# Side-chain swaps in a nanobody against phosphoribosyl-AMP cyclohydrolase

Target, phosphoribosyl-AMP cyclohydrolase: MFCNLSPMIDFDALKSEKGLILAVVQDQLSREVLMCAYMNREALEKTVETGITHFWSRSRQQLWKKGETSGHVQKVKEIRVDCDMDSLLLLVEQVGGACHMGYRSCFYRNLEGEVVGEKVFEPDEVYKS

Starting nanobody, numbered sequentially along the chain: EVQLVESGGGTVQPGGSLRLSCEVSGTKFDFSVVGWDRQAPGKQRELVATIPNDGDIYYADSVKGRFAISRDKDKNTVYLEMNNLKPEDTAVYYCDVSIFNARTGSFDESWGQGTQVTVSS

Predicted complex (target, then binder):
Amino acid sequence: MFCNLSPMIDFDALKSEKGLILAVVQDQLSREVLMCAYMNREALEKTVETGITHFWSRSRQQLWKKGETSGHVQKVKEIRVDCDMDSLLLLVEQVGGACHMGYRSCFYRNLEGEVVGEKVFEPDEVYKS
Amino acid sequence: EVQLVESGGGTVQPGGSLRLSCEVSGTKFDFSVVGWDRQAPGKQRELVATIPNDGDIYYADSVKGRFAISRDKDKNTVYLEMNNLKPEDTAVYYCDVSIFNARTGSFDESWGQGTQVTVSS
Repeated sequence: MFCNLSPMIDFDALKSEKGLILAVVQDQLSREVLMCAYMNREALEKTVETGITHFWSRSRQQLWKKGETSGHVQKVKEIRVDCDMDSLLLLVEQVGGACHMGYRSCFYRNLEGEVVGEKVFEPDEVYKS
Repeated sequence: EVQLVESGGGTVQPGGSLRLSCEVSGTKFDFSVVGWDRQAPGKQRELVATIPNDGDIYYADSVKGRFAISRDKDKNTVYLEMNNLKPEDTAVYYCDVSIFNARTGSFDESWGQGTQVTVSS
């Protein structure tokens, strides 16, 4: 009997820490780094199965589908692993903006707290009812 | 080799409906994600909807509530039901299928030549 298994990256081949691996998310065309977040096994599996990024929220202890509320999903084009196999690079097509504060990238402030990133939507217009 | 043939496009008045079909041949219908993109003249290609083999369906905000994507594995076909069409929905619609390559980490995509949808007003 054939068992239909989803194509999966082997999470056990990665050097996770307490079941988590850091994922760096990068715009596949502009190469802008959009955000970083952690993945556990389930998040990586859901990401591969759906083609949309999923992460693990350490503070909420639950799976997090990027863009579930806003519609600003990240369609994955390629997944790479770093040389130590302890982090991932996700090349994505970003719908809208990655930051809930309305910016294309979550890295929108310099060390003085000044905004240096591109704002691409108004949060009140997206996150209201 | 994978071949995709889109059909069901045409011209319709605002408020009308169309059903797009995408028949896939040349391989098993065992794709990780299938979906639809569109491109209006002079604009960038836009993600419209995706349906994974397992998991939640995605719709762009501009079409949510009006469009419905589905797949029929027995007929190797992807569908896009388009209702309450608006002039801004005018575009060439492309069927997009992908399979995740666990060896390379890539979502290897294939798409057809597209089908024109025109909403005249």

All structures and binding outcomes here were computed, not measured.

Trial 1. Y58Q/E109H replaced the binder's Tyr58, which lay in CDR2 against target Val73, and Glu109, which formed salt bridges from CDR3 to target Lys75 and Lys77. Per the model, the pair probably lowered affinity sharply, and the starting design remained the current lead. The variant could not be placed reliably on the target. Losing an aromatic contact and a complementary charge together may have been too costly.

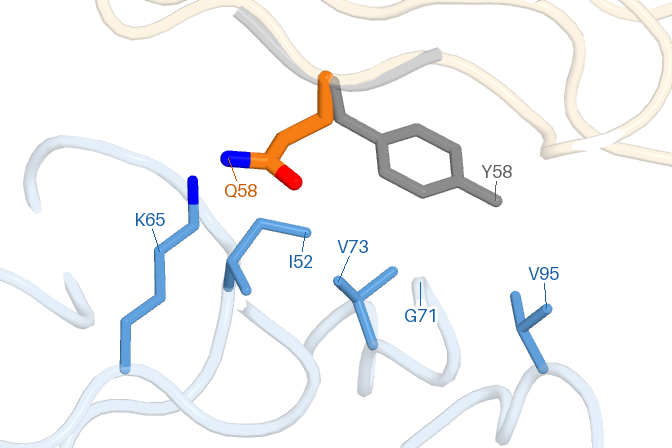
Y58Q overlaid on the earlier pose, with the old side chain gray, the new one orange, and target Ile52, Lys65, Gly71, Val73 and Val95 blue. Here and below, any dashes link polar atoms that lie close in one sampled model; the text goes by what most predictions agree on, which may be fewer bonds.

Trial 2. Y58A alone removed the ring that rested on target Val73. In this model, the swap appeared to leave the nanobody worse at binding, and it was dropped. Ala58 still reached Val73, and binder Glu109 gained packing against target Lys77, but a methyl group presumably covered less surface than the ring had.

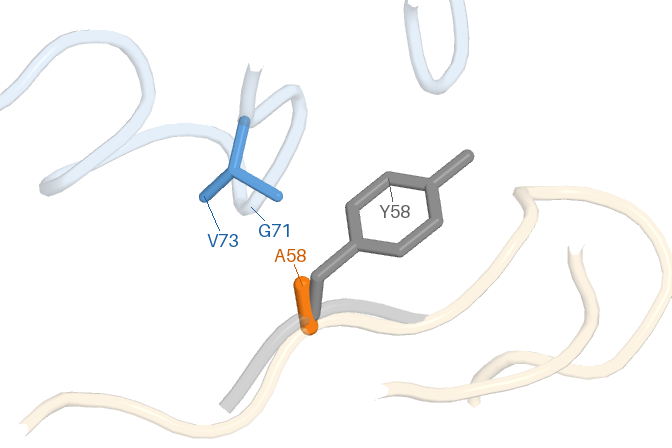
Y58A near target Gly71 and Val73, with the old binder overlaid on the new pose.

Trial 3. D96N neutralized a CDR3 aspartate that formed a salt bridge with target Lys75. The model's output was improved binding, and this variant became the current lead. Asn96 only grazed Lys75, so the contacts did not explain the gain. Possibly the salt bridge had not repaid the cost of stripping water from the carboxylate.

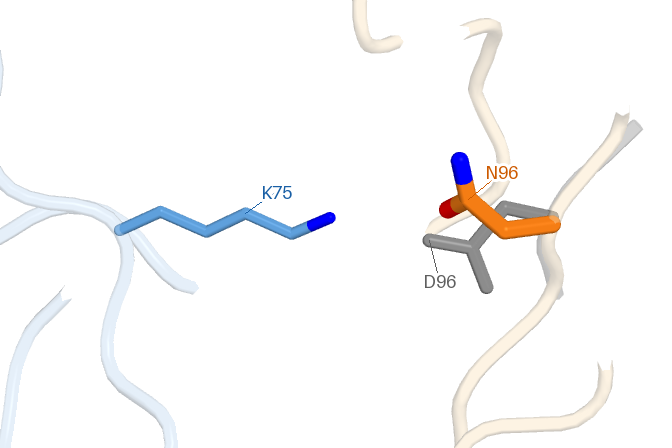
D96N beside target Lys75.

Trial 4. V33N/S106R changed a CDR1 valine resting on target Thr50 and a CDR3 serine that skimmed target Lys77 and Glu78. Predicted affinity fell, and the pair was set aside. Arg106 lay along Glu78 and formed a salt bridge with it, while Asn33 made only faint contact with the target from Val48 to Gly51. The loss of nonpolar packing may have outweighed the new charge pair.

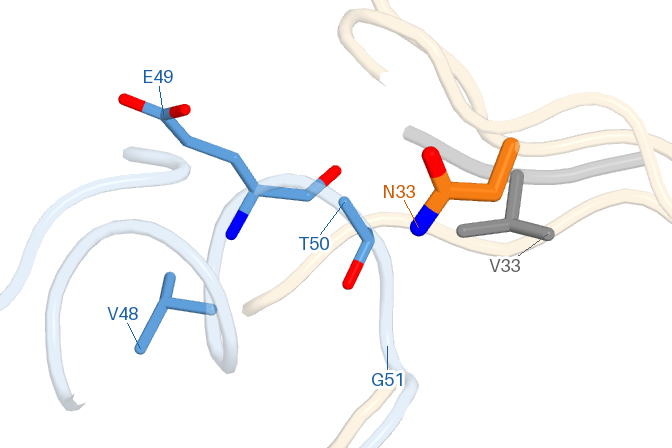
V33N beside target Val48, Glu49, Thr50 and Gly51.

Trial 5. N96R put a long, positive side chain where asparagine had lightly touched target Lys75. In this model, the nanobody appeared far worse at binding, so Asn96 stayed. Arg96 pressed against Lys75, while the binder's framework Leu47 lost its contact with that lysine and its Asp37 no longer sat near target Glu93. Repulsion and crowding at Lys75 were the likely causes.

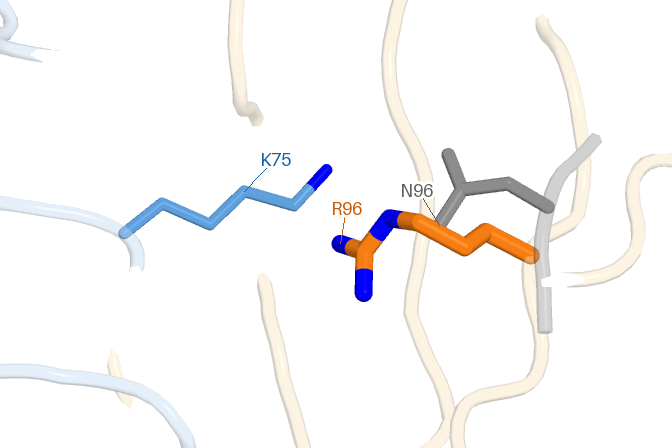
N96R beside target Lys75.

Trial 6. V33I/S106R enlarged the valine on target Thr50 and again replaced the serine near target Lys77 and Glu78. The model returned improved binding, and both swaps joined D96N in the current lead. Ile33 touched target Glu49 as well as Thr50, and Arg106 again paired with Glu78. Only position 33 differed from trial 4, so isoleucine outdid asparagine there, probably through nonpolar packing. How the two swaps shared the gain over the previous lead was unresolved.

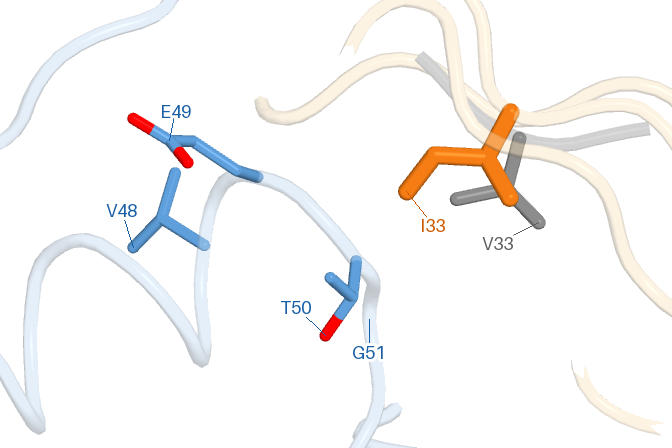
V33I beside target Val48, Glu49, Thr50 and Gly51.

Trial 7. F31R/G105E replaced a CDR1 phenylalanine lying on target Pro7 and a CDR3 glycine whose backbone hydrogen-bonded to that of target Ile79. Per the model, affinity probably dropped, and neither swap was kept. Arg31 found no lasting contact. Glu105 retained the Ile79 bond, touched target Ile9 and hydrogen-bonded to its backbone, while binder Asn96 gained a hydrogen bond to target Lys75. These additions apparently could not make up for losing the ring, the glycine's flexibility, or both.

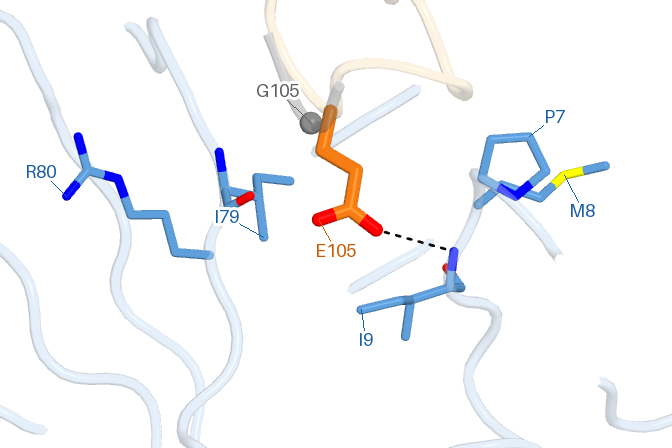
G105E among target Pro7, Met8, Ile9, Ile79 and Arg80.

Trial 8. I57S/G105N altered a CDR2 isoleucine that brushed target Lys65, along with the glycine bonded to target Ile79. The modelled nanobody appeared much worse at binding, and the current lead stood. Ser57 had no stable contact, and Asn105 kept the backbone bond, but the binder shifted on the target. The contacts did not explain so large a loss, though the loop may have needed a conformation easiest for glycine.

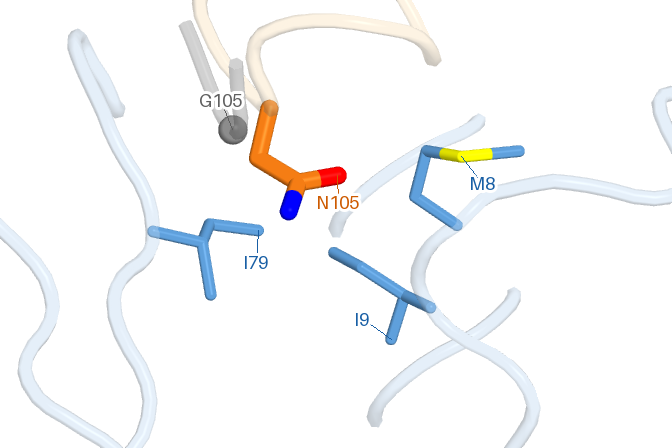
G105N near target Met8, Ile9 and Ile79.

Trial 9. G55R/R103H changed a CDR2 glycine at the edge of target Thr50 and a CDR3 arginine with no consistent target partner. The model reported essentially unaltered binding, and the pair was not adopted. His103 grazed target Leu5, and Arg55 approached the like charge of target Lys46. Binder Asp56 bridged to Lys46 but also neared the negative target Glu49, to which binder Asn53 now hydrogen-bonded. Attractions and repulsions may have cancelled.

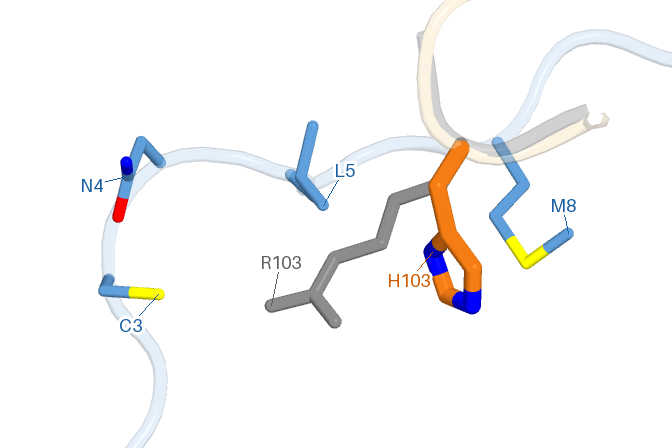
R103H near target Cys3, Asn4, Leu5 and Met8.

Trial 10. N53R replaced a CDR2 asparagine that had no persistent target contact in the current lead. Per the model, the swap probably made little difference to affinity, and it was left out. Arg53 found no partner either, so its charge presumably stayed in solvent.

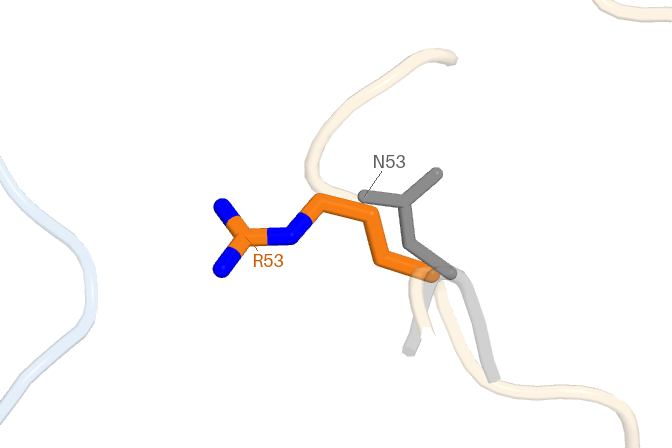
N53R, with no target residue close enough to draw.

Trial 11. G105F/F107D changed the glycine bonded to target Ile79 and a nearby CDR3 phenylalanine. That residue, Phe107, nestled among target Val48, Gly51, Val76 and Lys77 and shared a backbone hydrogen bond with Lys77. In this model, binding appeared far weaker, and the variant was discarded. No dependable bound structure emerged. A carboxylate would probably suit that largely nonpolar site poorly, although bulk at position 105 could also have contributed.

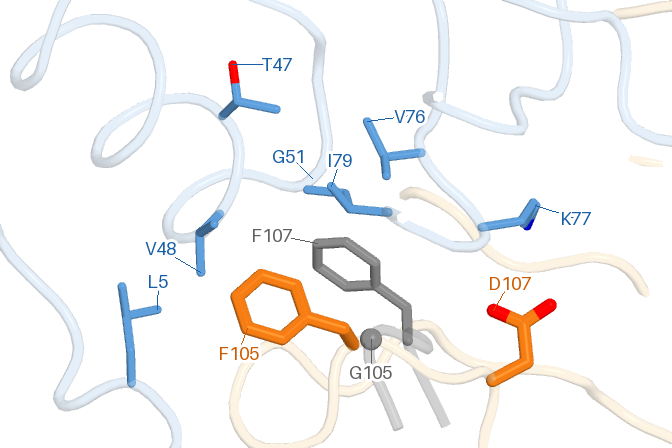
G105F/F107D with target Leu5, Thr47, Val48, Gly51, Val76, Lys77 and Ile79.

Trial 12. G105I/F107M put nonpolar side chains at the same two positions, whose backbones paired with target Ile79 and Lys77. The model's output was severely impaired binding, leaving the current lead unchanged. Again the binder's placement was uncertain. Hydrophobicity alone seemed insufficient: the site may have required the flat ring, the small glycine, or both.

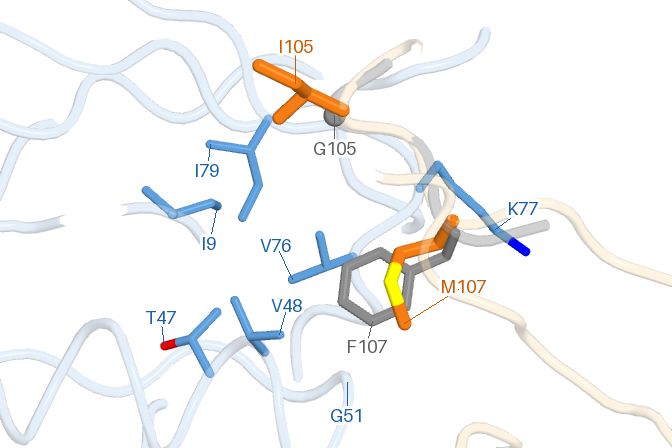
G105I/F107M with target Ile9, Thr47, Val48, Gly51, Val76, Lys77 and Ile79.

Trial 13. F100Y/F107P added a hydroxyl to the CDR3 ring that touched target Ile9, Val48 and Ile79, and replaced the phenylalanine bonded to target Lys77. Predicted affinity fell steeply, and both swaps were dropped. The model settled on no trustworthy pose. Proline lacks both an aromatic ring and a backbone NH, so it may have disrupted packing and strand pairing, while Tyr100 may have brought a polar group into a nonpolar patch.

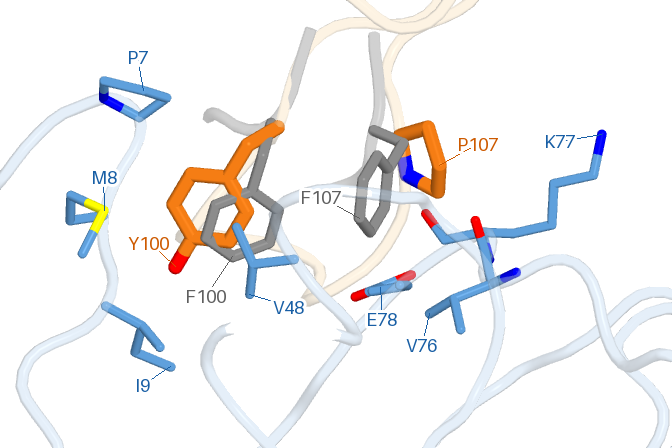
F100Y/F107P overlaid on the earlier pose, with target Pro7, Met8, Ile9, Val48, Val76, Lys77 and Glu78.

Trial 14. G55P/G105P replaced two glycines, one just reaching target Thr50 and the other bonded to target Ile79. In this model, the pair appeared to leave the nanobody far poorer at binding, and it was rejected. Pro55 had no regular contact, Pro105 kept the backbone bond, and binder Asp56 gained a salt bridge to target Lys65. With so little contact lost, strain in one or both loops was a plausible explanation.

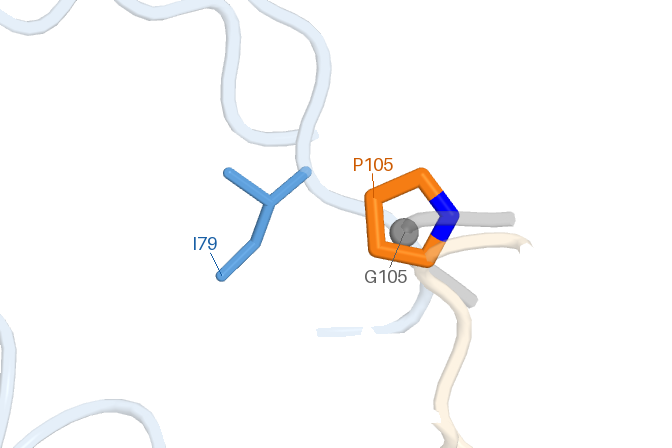
G105P beside target Ile79.

Trial 15. A102Y/R103V changed a CDR3 alanine that skimmed target Leu5 and Met8, and the unpartnered arginine next to it. Computed binding was about the same, so the current lead was retained. Tyr102 rested on target Val48, and Val103 brushed Met8. The extra packing seemed to add little, perhaps because binder Phe100 and Phe107 already lay against Val48.

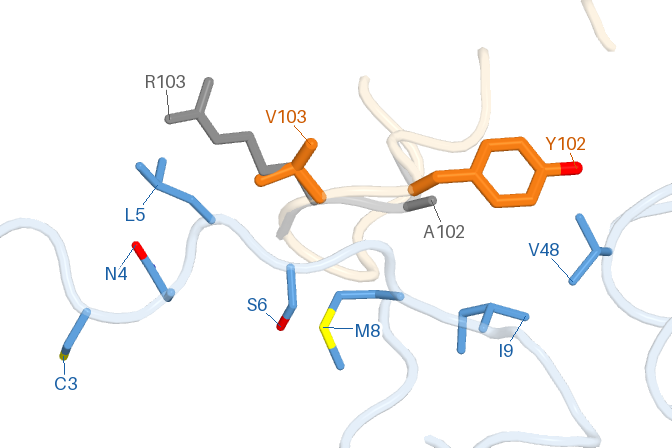
A102Y/R103V with target Cys3, Asn4, Leu5, Ser6, Met8, Ile9 and Val48.

Trial 16. P52G removed a CDR2 proline ring that sat on target Thr50. Per the model, this probably lowered affinity, and Pro52 was kept. Gly52 scarcely reached Thr50, and the pose moved. Binder Ser32 gained a hydrogen bond to the backbone of target Val48, and binder Ile33 met target Ile52 and Lys75. These contacts apparently did not replace the proline's packing or rigidity.

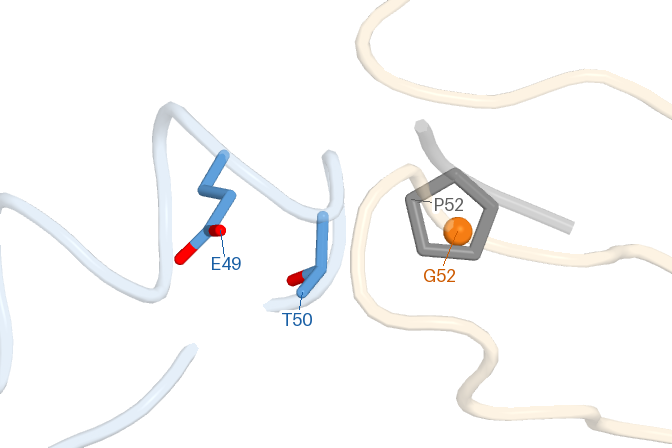
P52G near target Glu49 and Thr50.

Trial 17. I57R/A102P replaced the isoleucine that brushed target Lys65 and the alanine that skimmed target Leu5 and Met8. In this model, the nanobody appeared better at binding, and it became the current lead. Arg57 had no steady partner and Pro102 only grazed target Ser6 and Pro7, but the binder repositioned. Its Ser32 and Leu47 gained hydrogen bonds to target Val48 and Glu93, respectively. Its Ile33 moved from target Thr50 to Lys75, and its Glu109 lost the bridge to that lysine. The benefit was probably indirect, perhaps from a stiffer CDR3, and neither swap was tested alone.

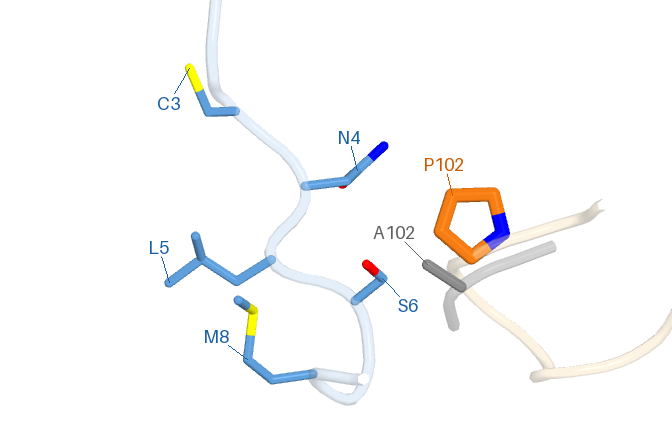
A102P near target Cys3, Asn4, Leu5, Ser6 and Met8.

The best design overall carried V33I/I57R/D96N/A102P/S106R. It had a confidently modelled interface and was predicted to bind far better than the start.

Final sequence: EVQLVESGGGTVQPGGSLRLSCEVSGTKFDFSIVGWDRQAPGKQRELVATIPNDGDRYYADSVKGRFAISRDKDKNTVYLEMNNLKPEDTAVYYCNVSIFNPRTGRFDESWGQGTQVTVSS

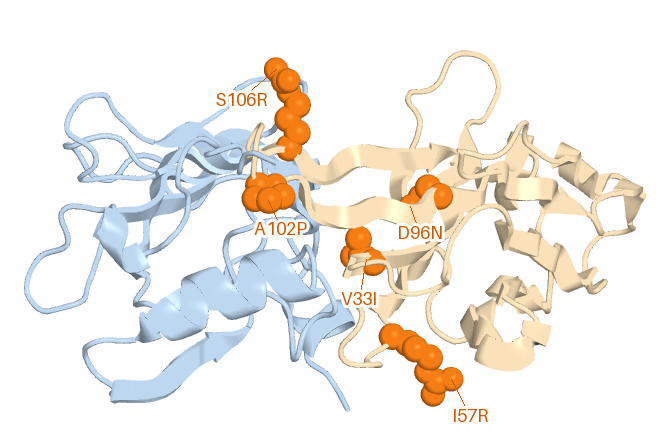
The final complex, with the target pale blue, the binder pale orange, and side chains that differ from the start as orange spheres.

For this target, the predictions favored a CDR3 paired backbone to backbone with target Lys77 and Ile79, with glycine at binder position 105 and phenylalanines at 100 and 107 on the nonpolar patch around target Val48. Every variant that replaced Gly105 or Phe107 lost predicted affinity, although each carried a second swap. Beside this core, the best design matched charges, with binder Arg106 on target Glu78 and binder Glu109 on target Lys77. Facing target Lys75, however, neutral Asn96 was preferred to either aspartate or arginine.

Elsewhere on the binder, the predictions favored nonpolar isoleucine at 33, proline at 52 against target Thr50, and tyrosine at 58 against target Val73. Arg57 and Pro102 were favored as a pair, while the variants that changed 53 or 103 made little difference. The predictions argued against a positive charge at 96, a small polar residue at 33, trimming the rings at 52 or 58, and disturbing Gly105 and Phe107.